The target is von Willebrand factor A domain-containing protein 5A from Percomorphaceae.

Target sequence: MIMQAVLQDDISDPPPQDLLLQLVSLQKASGCWALDSHLADALGKTIDELRKAKPEATGNNKMEDEVWATILALIWLHGEKMDAEDEWSLLAQKALSWLQATNAPYSTKCVDVGNSLLGSKVKKEDLGL

Starting nanobody, numbered sequentially along the chain: EVQLVESGGGLVQPGRSLTLSCAASGFNVNYHGMGWYRQAPGKQRELVAAIRLNSTEYIDSVRGRFTISRDNAKNSIYLQMNSLRPEDTALYYCARGRGFRIELEGVKYWGQGTQVTVSS

Co-folded model of the target and the binder:
Amino acid sequence: MIMQAVLQDDISDPPPQDLLLQLVSLQKASGCWALDSHLADALGKTIDELRKAKPEATGNNKMEDEVWATILALIWLHGEKMDAEDEWSLLAQKALSWLQATNAPYSTKCVDVGNSLLGSKVKKEDLGL
Amino acid sequence: EVQLVESGGGLVQPGRSLTLSCAASGFNVNYHGMGWYRQAPGKQRELVAAIRLNSTEYIDSVRGRFTISRDNAKNSIYLQMNSLRPEDTALYYCARGRGFRIELEGVKYWGQGTQVTVSS
Repeated sequence: MIMQAVLQDDISDPPPQDLLLQLVSLQKASGCWALDSHLADALGKTIDELRKAKPEATGNNKMEDEVWATILALIWLHGEKMDAEDEWSLLAQKALSWLQATNAPYSTKCVDVGNSLLGSKVKKEDLGL
Repeated sequence: EVQLVESGGGLVQPGRSLTLSCAASGFNVNYHGMGWYRQAPGKQRELVAAIRLNSTEYIDSVRGRFTISRDNAKNSIYLQMNSLRPEDTALYYCARGRGFRIELEGVKYWGQGTQVTVSS
């Protein structure tokens, strides 16, 4: 029994491109990502791992999850898919515009924790934060 | 298609000022690392100044004399060069990085360059 026969009997696409498409398909029209199991799956984590690592609130609890999720998505794109930057650069610009509108002052902490969680070393300045 | 068009170079005396301009098209200058590189005769091309969404940086030899800036309405970046010295003589290039990465390896697009010559 072969693992690939179970996963993609009728699918020709390889898994690595699926992860980029999987992540970008989750982006909301506003530019952000929701903190949910679909995002966790795209990032190769569980939702419990994402929630446990989330830095404390900024005073707007409603936006807190979306800010964390969106910064995680940006870290992943820059850490894992920089070779495909042309394919996602406009989507990242939309995410940054959304983050700027939320006035999210804890982005440094989110980047530090997100790098540790995702095993990345992306500089905050290289994310546009 | 991405284009970068520099202007503003020239021949000036030491101690004078110049402003370089780089008009960009095909992308938004806010959302990429942008920079000015220069190449003096016999030397390697070097980053002079860089601008990202929320930060700027400069090499030590120009800090306090040169200022990089961005005008979103004109989709342009500028380099204000004050107190010019003969060692600032070089061909100056506008550069756009892949994402916000503007170190030499990260540059994806170059302008054709504008000559700055500082001599008495």

All structures and binding effects described here are computed, not measured.

The first candidate combines L53I in the binder's CDR2 loop with F100I in CDR3. In the starting design, L53 rests against target G128, while F100 lies across target L96, D126, L127 and G128. Predicted affinity decreases sharply, and the starting design remains the current lead. The variant has no reliable placement on the target. A compact, branched isoleucine may fail to cover the surface that the phenyl ring spans, although either substitution could be responsible.

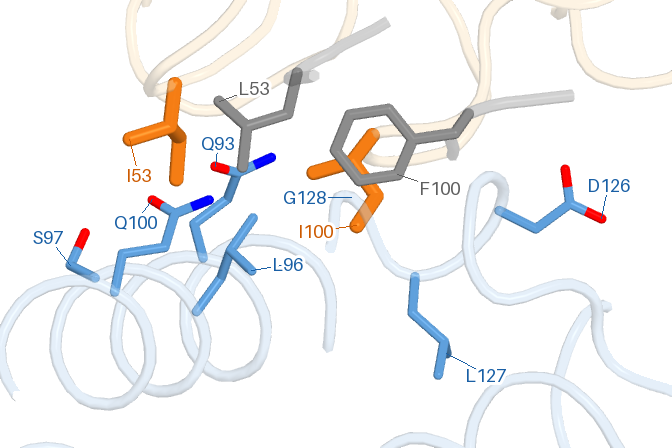
F100I and L53I near target L96, Q100 and D126 to G128, with old side chains in gray, new ones in orange and target residues in blue. The close-ups each come from a single predicted structure, whose polar contacts are dashed; the text follows the consensus of the predictions, so the two can differ.

R101W replaces a CDR3 arginine that contacts target M82 and D126. The result is a large decrease in predicted affinity, so arginine stays. No trustworthy complex emerges, but a flexible, positive side chain plausibly suits the neighborhood of acidic D126 better than a rigid, neutral indole.

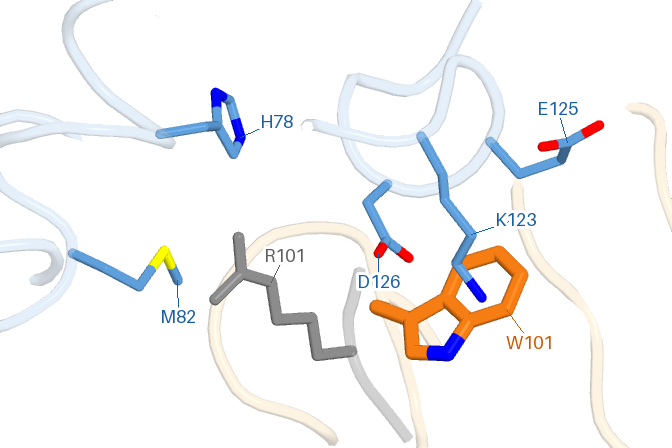
R101W laid onto the earlier design's pose, beside target H78, M82 and D126.

The next candidate pairs Y31S in CDR1 with R101V. The tyrosine lies against the target's helical residues Q93 and L96, and the arginine against target M82 and D126. Predicted affinity decreases steeply, and neither substitution is kept. The binding geometry is uncertain. Both side chains become shorter and may no longer reach their partners, but their effects cannot be separated.

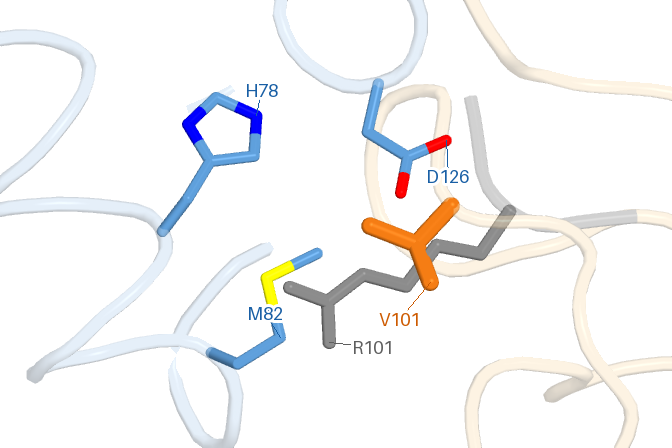
R101V with target H78, M82 and D126.

L53R and N54Y alter neighboring CDR2 positions at the target's C-terminal end, where the leucine touches G128 and the asparagine hydrogen-bonds to its backbone. Predicted affinity increases greatly, and this candidate becomes the current lead. Binder R53 keeps the G128 contact and adds a hydrogen bond to target Q100, while Y54 trades the backbone bond for packing against target L129. Elsewhere, binder R98 loses contact with target E85. A long hydrogen-bond donor and an aromatic ring beside a leucine could both contribute to the gain.

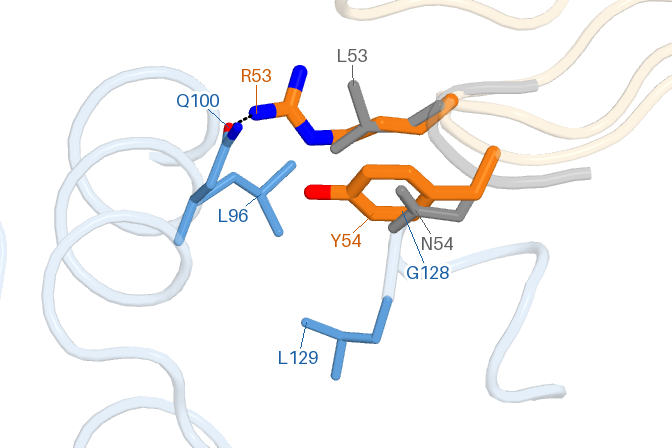
L53R and N54Y with target L96, Q100, G128 and L129.

R53Y exchanges the binder arginine that bonds to target Q100 and touches G128 for an aromatic residue. A large decrease in predicted affinity follows, and R53 is retained. The variant cannot be positioned with confidence. Tyrosine can also donate a hydrogen bond, but its stiff ring may be unable to follow the path that arginine takes to Q100.

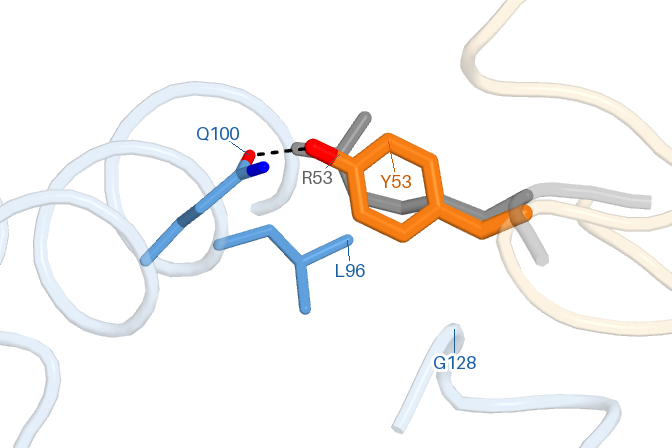
R53Y beside target L96, Q100 and G128.

At the base of CDR3, R96H replaces a binder arginine that forms a salt bridge with target E85. Predicted affinity decreases, leaving the current lead in place. H96 makes no persistent target contact, probably because histidine is shorter and mostly uncharged. New contacts appear from binder Y54 to target G128 and from binder R101 to target M82, and binder K108 forms a salt bridge with E85, but these apparently do not compensate.

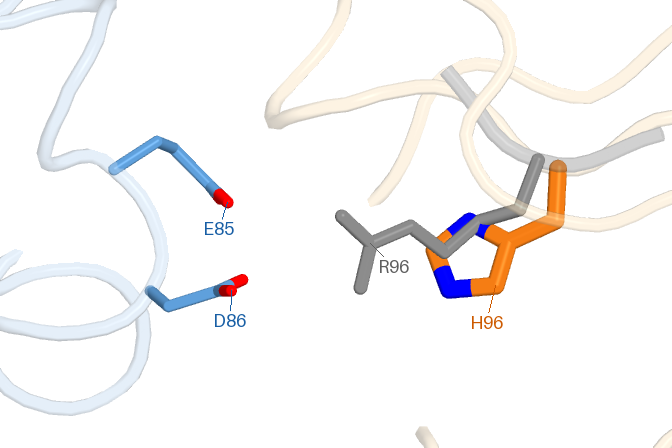
R96H with target E85 and D86.

H32T changes a CDR1 histidine that hydrogen-bonds to the same target residue, E85. This candidate shows a decrease in predicted affinity and is set aside. T32 has no stable partner, which suggests that its hydroxyl cannot reach the carboxylate. The loss occurs even though binder R98 now touches E85, binder K108 forms a salt bridge with it, and binder R101 meets target M82.

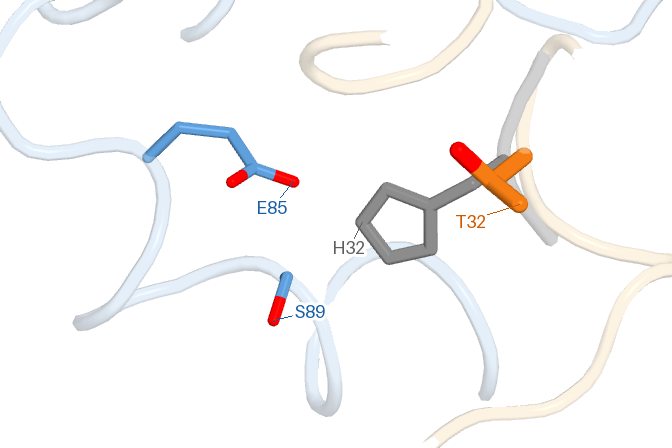
H32T near target E85 and S89.

In CDR2, Y54D puts a small acidic residue in place of the ring that rests on target L129. Predicted affinity decreases, so the tyrosine is kept. D54 holds no consistent contact, and binder R52 loses its packing against target E125, although binder Y31 gains a hydrogen bond to target S97. Aspartate likely offers too little nonpolar surface to pair with a leucine.

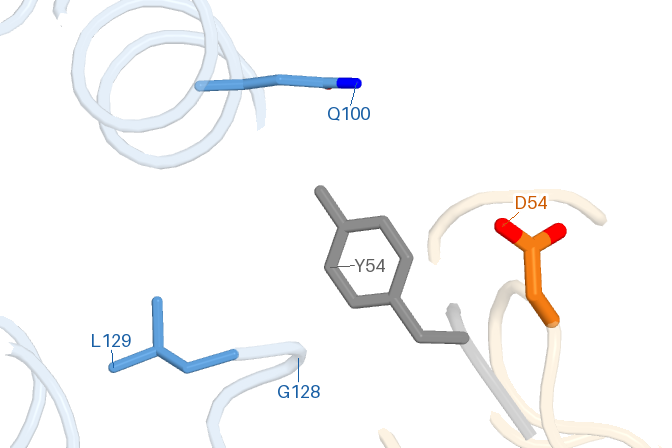
Y54D with target Q100, G128 and L129.

Y54N and R101N together restore the original residue at binder position 54 and shorten the side chain at 101. In the current lead, Y54 contacts target L129 and R101 contacts target D126. The pair produces a large decrease in predicted affinity and is dropped. N54 still lies against L129, whereas N101 only grazes D126. Losing reach and positive charge near the aspartate is a plausible cause, though removal of the aromatic ring may also matter.

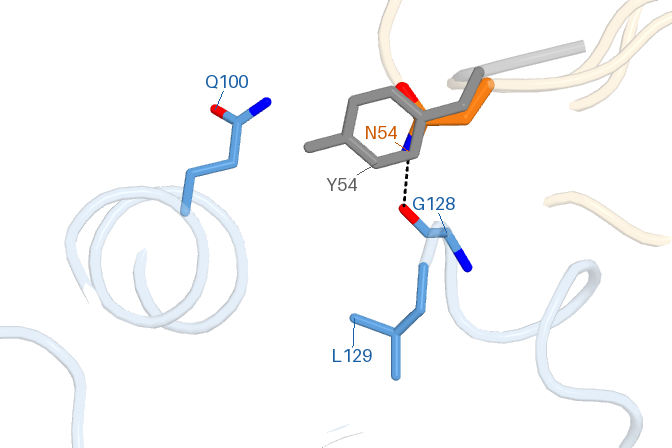
Y54N beside target Q100, G128 and L129.

Y31T and F100M replace the binder's aromatic residues around target L96. Y31 also touches target Q93, and F100 extends over target D126, L127 and G128. Predicted affinity decreases markedly, and both rings are retained. With no dependable model of the bound variant, the reason is tentative: this patch may need broad, flat side chains, which neither threonine nor methionine supplies.

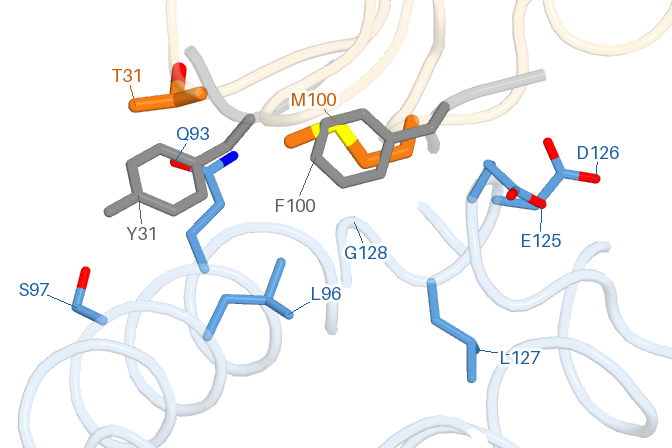
F100M and Y31T among target Q93, L96, S97 and E125 to G128.

Near the end of CDR3, K108W substitutes tryptophan for a lysine that forms a salt bridge with target D86. Predicted affinity decreases by a wide margin, and the current lead stands. W108 merely brushes target D83, E85 and D86. This acidic cluster presumably favors a positive charge and offers little to a large neutral ring.

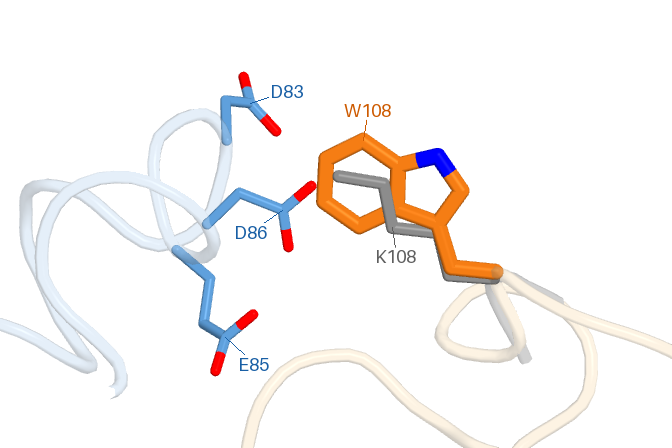
K108W with target D83, E85 and D86.

G99H adds a side chain to a CDR3 position whose only contact is a backbone hydrogen bond to target E85. Predicted affinity increases, making this candidate the current lead. H99 preserves that bond, nestles against target H78, W88, A92 and L127, and hydrogen-bonds to the backbone of target D126. Binder R98 also regains its contact with E85. The imidazole appears to fill space that glycine leaves empty, providing both a ring for packing and a polar group for the target backbone.

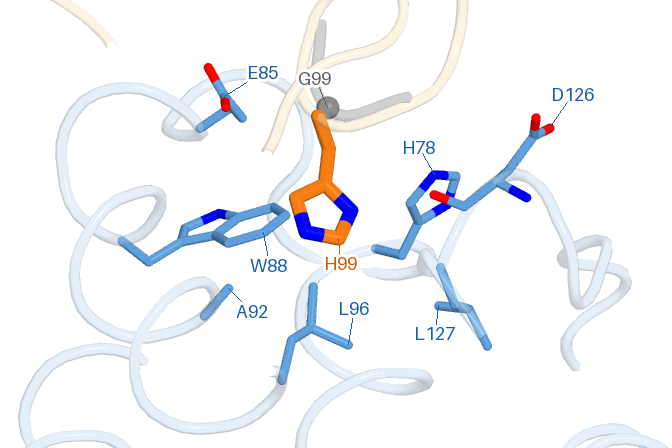
G99H among target H78, E85, W88, A92, D126 and L127.

Another candidate carries Y54S and H99G. Binder Y54 sits against target L129, while H99 contacts target H78, W88, A92 and L127 and bonds to E85 and D126. There is a large decrease in predicted affinity, and neither substitution is carried forward. S54 finds no lasting contact, and G99 keeps only the backbone bond to E85. The previous comparison suggests that removing histidine accounts for part of the loss, and the missing tyrosine ring probably adds to it.

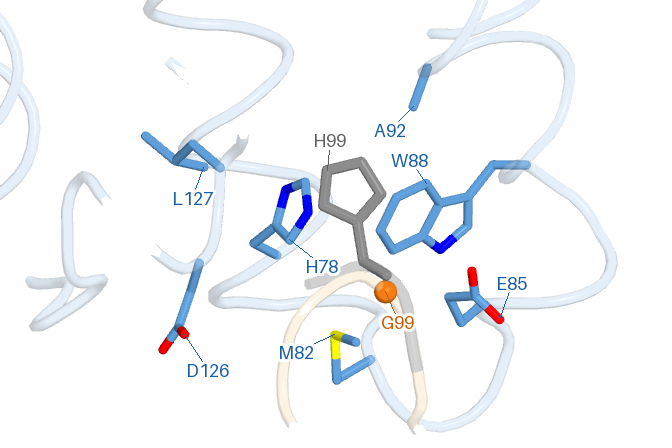
H99G with target H78, E85, W88, A92, D126 and L127.

R53H places histidine at the CDR2 position where arginine hydrogen-bonds to target Q100 and rests on G128. Predicted affinity decreases strongly, so R53 stays. H53 makes the same contacts, and binder Y54 even gains a hydrogen bond to Q100. The contacts therefore do not explain this result.

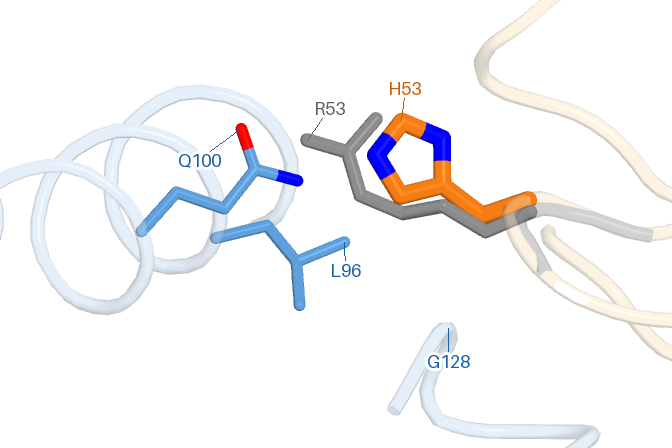
R53H near target L96, Q100 and G128.

Y54D is now tested with binder H99 present, again replacing the tyrosine that lies against target L129. In this background the decrease in predicted affinity is large, and the substitution is rejected. D54 once more fails to engage the target steadily, consistent with a need for nonpolar surface beside the leucine.

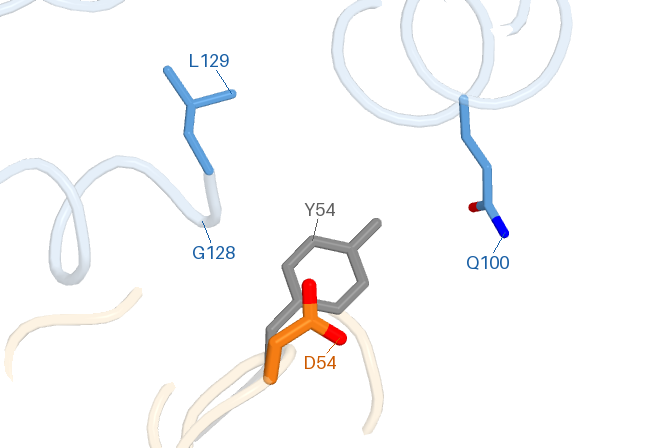
Y54D alongside target Q100, G128 and L129.

H32A and Y54M change CDR1 and CDR2 together, where the histidine bonds to target E85 and the tyrosine contacts target L129. Predicted affinity decreases substantially, and the current lead is unchanged. The variant's bound arrangement is unresolved. Alanine's side chain cannot form the hydrogen bond, and methionine may be an imperfect stand-in for a flat ring, but the share of each is unknown.

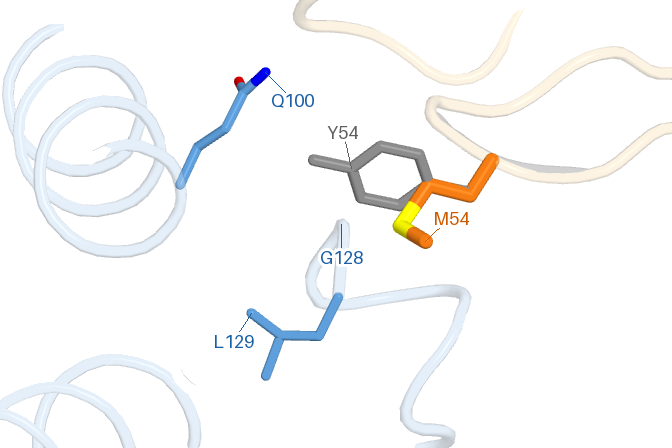
Y54M laid onto the earlier design's pose, with target Q100, G128 and L129.

The best design overall carries L53R, N54Y and G99H. Its predicted affinity is much higher than that of the starting nanobody, and its interface is modelled with moderate confidence.

Final sequence: EVQLVESGGGLVQPGRSLTLSCAASGFNVNYHGMGWYRQAPGKQRELVAAIRRYSTEYIDSVRGRFTISRDNAKNSIYLQMNSLRPEDTALYYCARGRHFRIELEGVKYWGQGTQVTVSS

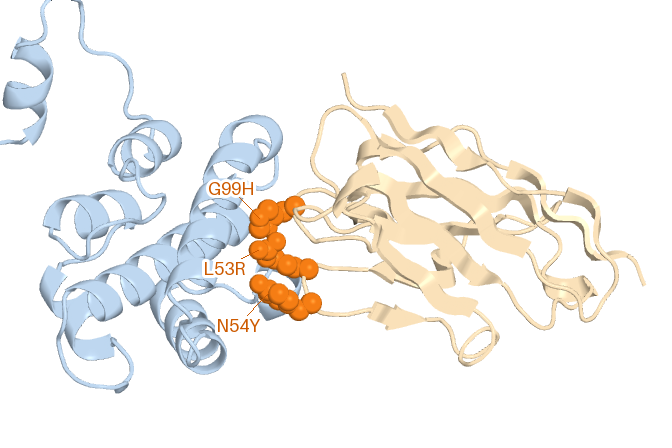
The whole final complex, with the target in pale blue, the binder in pale orange and the side chains changed by L53R, N54Y and G99H as orange spheres.

The predictions favor a binder that meets this target's acidic residues with positive or hydrogen-bonding side chains long enough to reach them. Binder R96 and H32 engage target E85, K108 pairs with target D86, and R101 lies against target M82 and D126. Binder R52 also forms a salt bridge with D126, although that position is untested. In CDR2, arginine at 53 is preferred to histidine or tyrosine beside target Q100 and G128.

The predictions also favor rings against the target's nonpolar surfaces: histidine at binder position 99 among target H78, W88, A92 and L127, and tyrosine at 54 against target L129. Binder Y31 and F100 appear worth keeping around target L96, though the evidence comes only from paired substitutions. The changes to avoid are small polar or acidic residues at 54, glycine at 99, shorter side chains at 32 and 96, and bulky neutral rings in place of the positive residues at 53, 101 and 108.